Researcher: The target is a DUF402 domain-containing protein from Mycoplasma: MASEICAIHAYKHDGNLYKSIEKHICIYESTKCWIFFLPPYQTELVKEVTSAPSQGTGDRSSRMRSYSQCTNEHPVFWFFWKDHWFNILLTLKPSSKQLYLSISTPPLLEEKAFKYLDFDLDLRVDNSSGNLELLNSDEYVFNCTKMRYSDNLKKEVSKTIREVFTLLKGDFFKRLTSDEKLEELWKKVTEVTGKSKEEFLSKKLSEEELGNTELVEFD

The starting minibinder is: LADLSPETRAYFEEQADVLIEFVLEDDDDDDDGSPSVRLDNIIAISPDILAVTFLDGDEPLTVLIRRDR

Co-folded model of the target and the binder:
């Protein structure tokens, strides 16, 4: 177990793998959830860029898919629940804590890959205002037709959105970003890796060291 | 909504309808402990941001829809 590496694979409903994340660190697992740490500059994300034009000889652009290699500049904690159709990314920027929730199946662990289906919709949670921001609803509407989302799938998505409203009424998202929770998360990182928070936050890469890797937020 | 371009207005109306469908079950709300969520208000707070507010009992919840440029 100590040397196992688990890739995180996100699929669309049509079976297309649209992103893959490696070099993340599992810091917690229970009967209910997993938590992964995405170390800054070390996490490797490969994601599909569907609109990139091809170059070279002629009529090839319609057949070509391109992928970008990315990493995060800021630490991220990624939460998956075994019984809930959402996952949450908590990004720790120097002056803010960003919560990004994606509608997805519960994950499945298969052959050292951690797999889930993404259903397009995302919610950004703003703890200061108590507001949500709904993202990608146009993509969801398009994919309902293109990928033939069943009525049962659409009902589960709606149920999940209402569940998020209920969680927002309580203190779930506020506790998730509390100083106590963050201290606990960093303690788990140190217990698993033997490295301090400061060791991760002091590691910054120059443009030369990054090469072709882009800095992105994992949302 | 009156100050929005026709394109922005159409976008916001379409996306608000999607959101409202997610939040408000349009049939059989009385199955059981169905929450009493209702639509309260829709306001464009800027040319790029629509705010849709629901009430769960007396508790407001605002959902923002942003038009990307």
């Amino acid at each position: 177990m100590a040397s196992e590496i688990c890739a995180i694979h996100a699929y669309k409903h049509d079976g297309n793998l649209y992103k893959s994340i490696e070099k993340h660190i599992c810091i917690y697992e229970s009967t209910k959830c997993w938590i992964f740490f995405l170390p800054p500059y070390q996490t490797e994300l490969v994601k599909e860029v569907t609109s990139a034009p091809s170059q070279g000889t002629g009529d090839r652009s319609s057949r070509m898919r391109s992928y970008s290699q990315c990493t995060n500049e800021h630490p991220v904690f990624w939460f998956f629940w075994k019984d809930h159709w959402f996952n949450i990314l908590l990004t720790l920027k120097p002056s803010s804590k960003q919560l990004y929730l994606s509608i997805s199946t519960p994950p499945l662990l298969e052959e050292k890959a951690f797999k889930y289906l993404d259903f397009d919709l995302d919610l950004r949670v703003d703890n200061s205002s108590g507001n949500l921001e709904l993202l990608n609803s146009d993509e969801y509407v398009f994919n309902c037709t293109k990928m033939r989302y069943s009525d049962n799938l659409k009902k589960e998505v709606s149920k999940t959105i209402r569940e998020v409203f209920t969680l927002l009424k309580g203190d779930f998202f506020k506790r998730l970003t509390s100083d106590e929770k963050l201290e606990e998360l960093w303690k788990k990182v140190t217990e698993v890796t033997g490295k301090s928070k400061e060791e991760f936050l002091s590691k910054k890469l120059s443009e030369e060291e990054l090469g072709n890797t882009e800095l992105v937020e994992f949302d | 909504l009156a100050d929005l371009s026709p394109e922005t207005r159409a976008y916001f109306e379409e996306q608000a309808d999607v959101l409202i469908e997610f939040v408000l079950e349009d049939d059989d709300d009385d199955d059981d402990g169905s929450p009493s969520v209702r639509l309260d208000n829709i306001i464009a707070i800027s040319p790029d941001i629509l705010a849709v507010t629901f009430l769960d009992g007396d508790e407001p919840l605002t959902v923002l829809i942003r038009r990307d440029r």

Modeller: Every structure and every effect on binding here comes from computation, not experiment.

Researcher: The first mutant changes binder Val23 to Ala and Glu25 to Gln in helix 1, and Leu64 to Lys in strand 3. The starting design has no reliable pose to show their contacts. Is this affinity-enhancing, affinity-reducing or neutral?

Modeller: Affinity-reducing, by prediction, so the start remains the baseline. The mutant also lacks a reliable pose, so contacts cannot explain it.

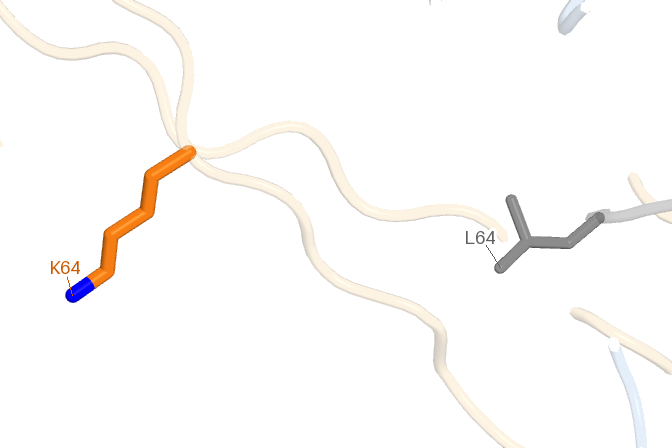
Binder Leu64 to Lys, superimposed, with the old side chain gray and the new orange; target residues, otherwise blue, are too distant to appear. The close-ups each come from a single predicted structure, whose polar contacts are dashed; a bond that most other predictions lack is treated as absent in the text.

Researcher: Should binder Val18 to Ala in helix 1 and Arg66 to His in strand 3, also without known contacts, go into affinity maturation?

Modeller: No; they seem to undermine predicted binding and are dropped. The binder's placement remains uncertain, as does the cause.

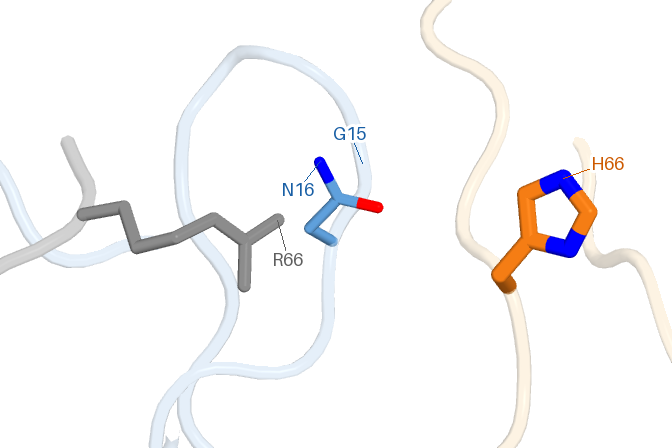
Binder Arg66 to His, superimposed, beside target Gly15 and Asn16.

Researcher: Would ordering Phe22 to Leu in helix 1 and Ser34 to Phe in a loop, again with no contacts to go on, give me a better binder?

Modeller: Yes, a far better one is predicted, and it becomes the baseline. A defined pose appears: binder Leu22 nestles against target Leu121, Tyr140 and Ile161, and its backbone hydrogen-bonds to target Ser158. Binder Phe34 finds no consistent partner. Leucine fitting this hydrophobic patch is the likelier explanation, though neither substitution is tested alone.

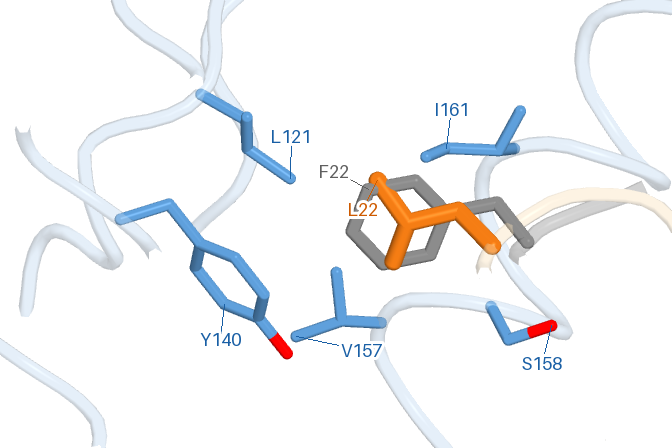
Binder Phe22 to Leu among target Leu121, Tyr140, Val157, Ser158 and Ile161.

Researcher: Does binding survive binder Leu22 to Asp, at that patch, with Leu64 to Ile? Leu64 pairs its backbone with target Leu132 and Leu134 and rests against Glu133.

Modeller: No, predicted binding weakens greatly, and the baseline stays. The pose becomes uncertain, plausibly because burying a carboxylate among hydrophobic side chains is costly.

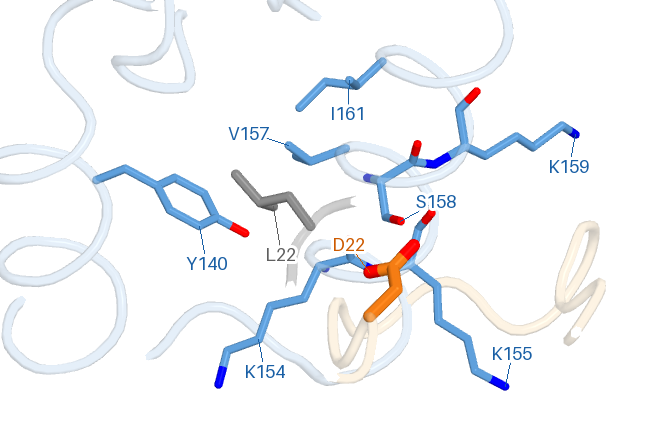
Binder Leu22 to Asp, overlaid on the baseline pose near target Tyr140, Ser158 and Ile161.

Researcher: In the binder's helix, Gln15 hydrogen-bonds to target Ser137 and the backbone of Asp138, while binder Arg66 forms a salt bridge with target Glu133. Briefly: Gln15 to Asn plus Arg66 to Glu, and binding?

Modeller: They impair it severely in the model, so neither is kept. No dependable pose remains. Asparagine may be too short for those hydrogen bonds, and glutamate would likely repel target Glu133.

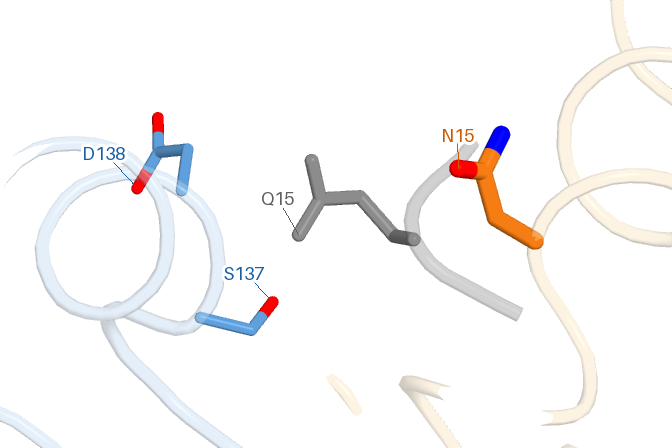
Binder Gln15 to Asn, overlaid on the baseline pose beside target Ser137 and Asp138.

Researcher: Is binding lower or higher after binder Asp28 to Tyr in helix 1 and Asp56 to Glu in strand 2? Asp28 has no lasting contact, and Asp56 forms a salt bridge with target Lys169.

Modeller: Lower, as computed, so the baseline holds. Binder Glu56 keeps the bridge, and Tyr28 grazes target Lys155. Binder Gln15 gains packing against target Ser137, and binder Val37 against target Arg162, while binder Leu22 loses target Leu121. These shifts offer no clear explanation.

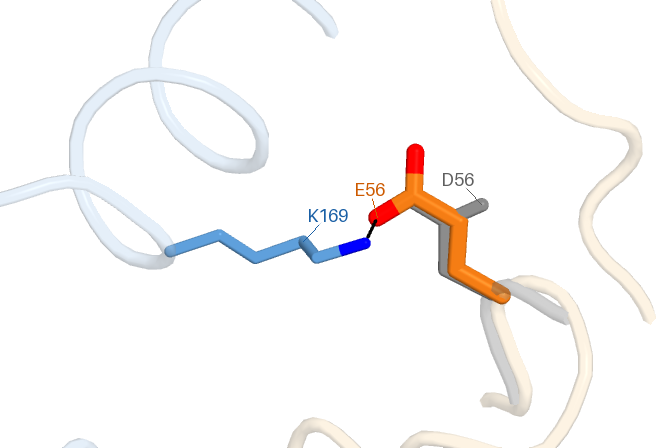
Binder Asp56 to Glu beside target Lys169.

Researcher: Categorise binder Leu22 to Met, Asp26 to Trp and Phe54 to Asp. Leu22 occupies the hydrophobic patch, helical Asp26 has no regular partner, and Phe54 in strand 2 lies against target Phe165.

Modeller: Strongly affinity-reducing, by prediction, and discarded. The binder can no longer be placed reliably. Trading an aromatic contact for a charge probably hurts, although the other substitutions may contribute.

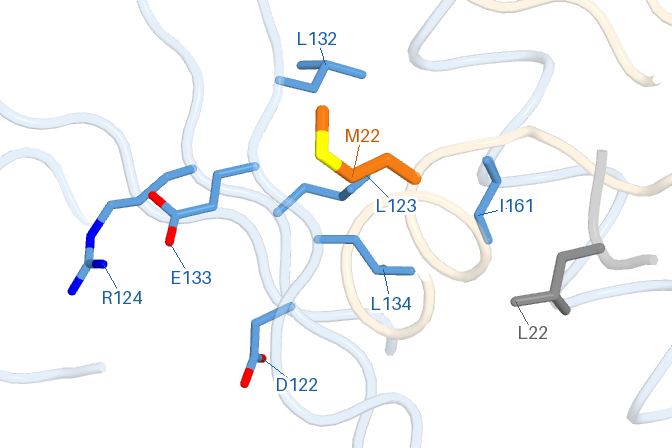
Binder Leu22 to Met, overlaid on the baseline pose, with target residues including Leu123, Leu132, Leu134 and Ile161.

Researcher: Should binder Gln15 to Arg, Glu59 to Asp and Leu64 to Ile go into affinity maturation? Gln15 meets target Ser137 and Asp138, Glu59 in strand 3 brushes target Lys169, and Leu64 pairs with the target's strand.

Modeller: Yes; they seem to boost predicted binding, and all three join the baseline. Binder Arg15 forms a salt bridge with target Asp138, and binder Asp59 with target Lys169. Binder Ile64 preserves the strand pairing, while Leu22 loses target Leu121. The added charge pairs probably explain the gain, but their shares cannot be separated.

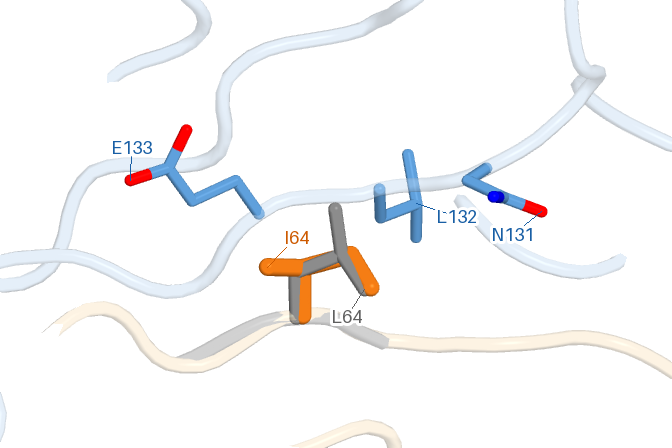
Binder Leu64 to Ile alongside target Asn131, Leu132 and Glu133.

Researcher: Would ordering Arg15 to Trp and Val23 to Ile give me a better binder? Arg15 holds that bridge to target Asp138, and Val23 touches target Phe165.

Modeller: No, a much worse one is expected, so the baseline stands. The pose is unresolved. Tryptophan cannot supply the salt bridge, and isoleucine might crowd the helix against target Phe165.

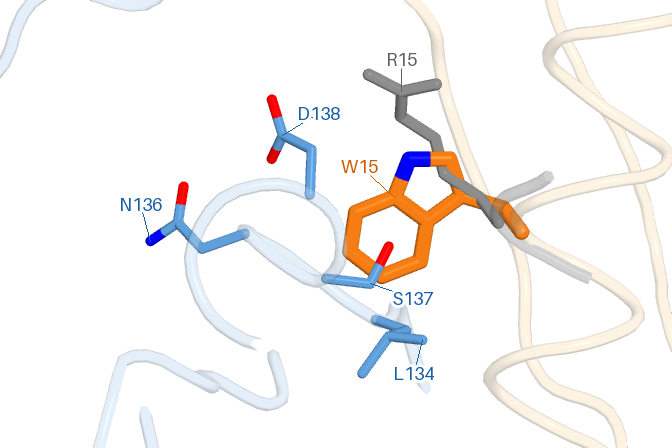
Binder Arg15 to Trp, overlaid on the baseline pose near target Leu134, Asn136, Ser137 and Asp138.

Researcher: In the binder's helix, Leu19 touches target Leu134, and Glu25 meets target Lys155 and Ser158. In its strand 3, Leu61 contacts target Leu132, Phe165 and Leu168. Does binding survive Leu19 to Phe, Glu25 to Asp and Leu61 to Met intact?

Modeller: No, modelled binding weakens sharply, and none is retained. Binder Phe19 adds target Ile161 and Phe165, Met61 exchanges target Leu132 for Lys169, and Phe34 reaches target Arg162. Binder Asp25 only skims target Ser158 and Arg162. Perhaps the shorter acid and altered hydrophobic fit cost more than the added contacts return.

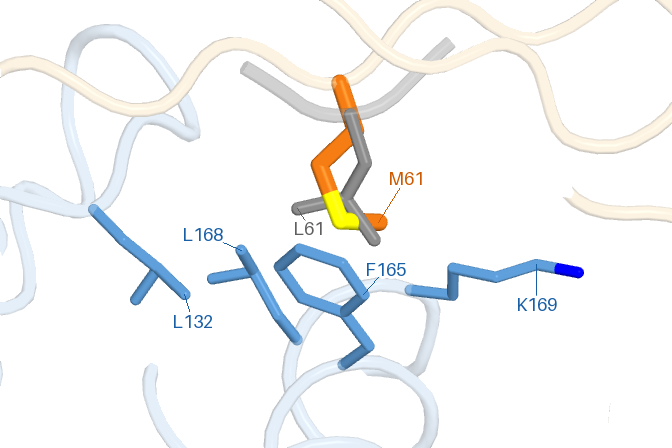
Binder Leu61 to Met among target Leu132, Phe165, Leu168 and Lys169.

Researcher: Binder Leu22 now sits against target Tyr140, Ser158 and Ile161, helical Asp27 grazes target Arg162, and Phe54 meets target Phe165. Briefly: Leu22 to Phe, Asp27 to Gly and Phe54 to Met, and binding?

Modeller: They impair predicted binding greatly and are set aside. As in the earlier designs with Phe22, no trustworthy pose emerges, suggesting the ring fits poorly. Glycine could also loosen the helix, and methionine gives up an aromatic contact.

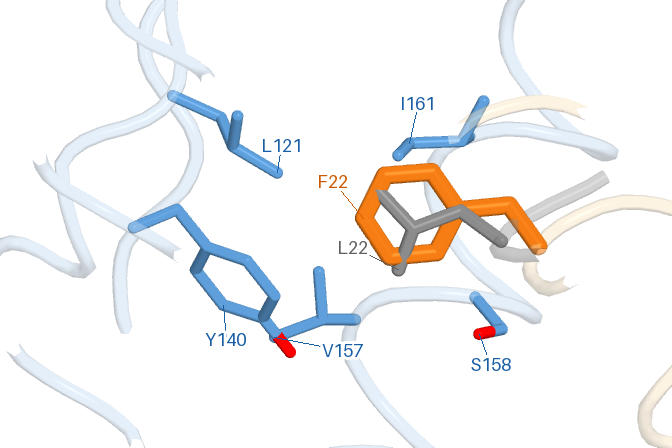
Binder Leu22 to Phe among target Leu121, Tyr140, Val157, Ser158 and Ile161.

Researcher: Is binding lower or higher after binder Leu19 to Tyr, Asp26 to Glu and Asp56 to Asn? They currently contact target Leu134, brush target Lys155 and bridge to target Lys169, respectively.

Modeller: Far lower, by prediction, leaving the baseline unchanged. The placement is uncertain. Tyrosine may be too bulky here, as phenylalanine may be, and neutral asparagine cannot keep the salt bridge.

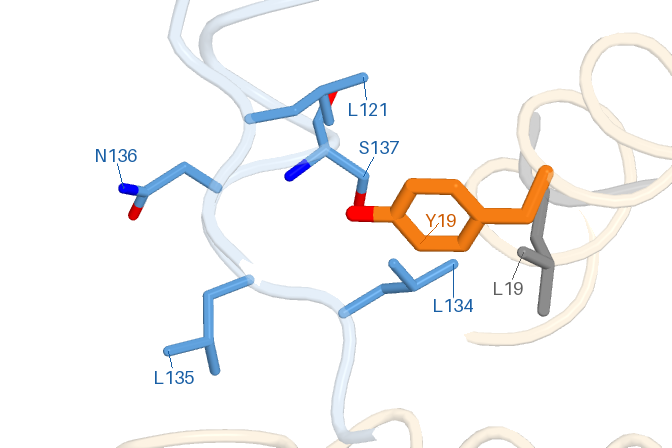
Binder Leu19 to Tyr near target Leu121 and Leu134 through Ser137.

Researcher: Categorise binder Asp56 to Gly with Arg66 to Trp. Asp56 pairs with target Lys169, and Arg66 with target Glu133, though close to the target's like-charged Arg124.

Modeller: Strongly affinity-reducing in the model, and not carried forward. Binder Gly56 offers target Lys169 a backbone hydrogen bond, and Trp66 leans on target Glu133, but both salt bridges vanish, as does that of binder Asp59. Binder Leu22 regains target Leu121, and Phe34 meets target Lys159 and Glu163. Extra packing apparently cannot replace the charge pairs.

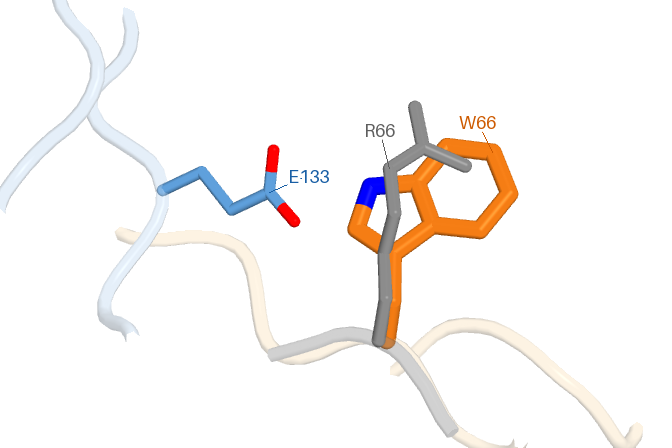
Binder Arg66 to Trp beside target Glu133.

Researcher: Should binder Glu25 to Arg, Leu61 to Tyr and Ile65 to Tyr go into affinity maturation? Glu25 touches target Lys155 and Ser158, Leu61 meets target Leu132, Phe165 and Leu168, and Ile65 in strand 3 has no persistent target contact.

Modeller: No; they seem to undermine computed binding badly, so the baseline remains. There is no credible pose. Arginine may repel target Lys155, while the tyrosines could crowd the interface or disturb the binder's fold.

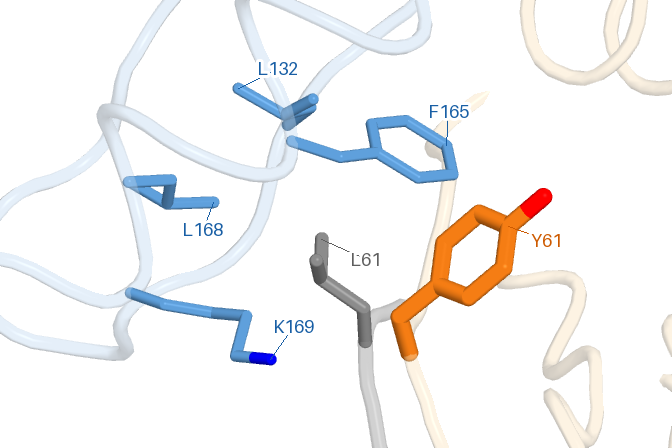
Binder Leu61 to Tyr, overlaid on the baseline pose among target Leu132, Phe165, Leu168 and Lys169.

Researcher: Would ordering Asp59 to Gln, Leu61 to Ile and Asp68 to Lys give me a better binder? Asp59 bridges to target Lys169, Leu61 has those same hydrophobic partners, and Asp68, in a loop, has no stable contact.

Modeller: Yes, a better one is predicted, and it becomes the baseline. Binder Gln59 touches target Lys169 without the bridge, Ile61 meets target Phe165 and Lys169, and Lys68 remains unengaged. Binder Val37 in strand 1 gains target Phe165. Packing around that ring may improve, but no substitution is isolated.

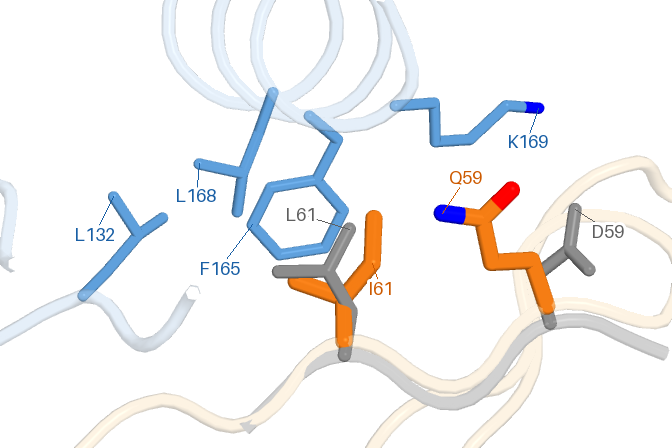
Binder Leu61 to Ile and Asp59 to Gln near target Leu132, Phe165, Leu168 and Lys169.

Researcher: Which design is best overall?

Modeller: This one, with a confidently modelled interface and far better predicted binding than the start. It carries Gln15 to Arg, Phe22 to Leu, Ser34 to Phe, Glu59 to Gln, Leu61 to Ile, Leu64 to Ile and Asp68 to Lys: LADLSPETRAYFEERADVLIELVLEDDDDDDDGFPSVRLDNIIAISPDILAVTFLDGDQPITVIIRRKR

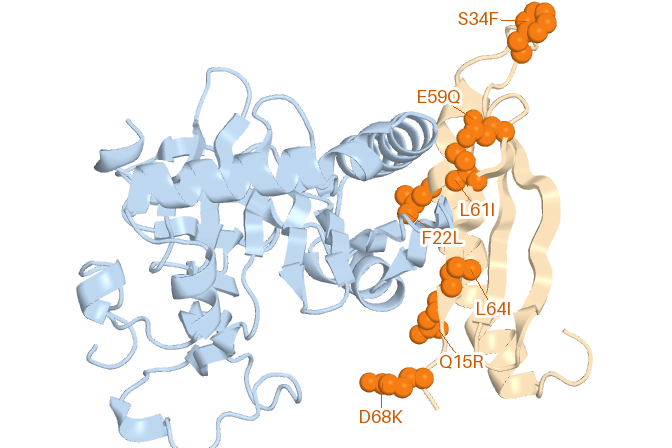
The final complex, with the target pale blue, the binder pale orange and side chains differing from the start as orange spheres.

Researcher: What does this target want from a binder?

Modeller: The predictions favor a hydrophobic centre: binder Leu22 against target Tyr140 and Ile161, binder Leu19 against target Leu134, and binder Val23, Val37, Phe54, Ile61 and Val63 around target Phe165. Alongside, binder positions 62 and 64 pair through their backbones with the target strand bearing Leu132 and Leu134.

Around this they favor complementary charges: binder Arg15 and Arg66 for target Asp138 and Glu133, and binder Asp27, Asp29 and Asp56 for target Arg162, Lys155 and Lys169, respectively. Binder position 59 need not be charged.

They argue against replacing binder Leu22 or Phe54, putting aromatics at 15, 19, 61 or 66, reversing the charge at 25 or 66, or removing it at 56. Each warning is an inference from substitutions made in combination.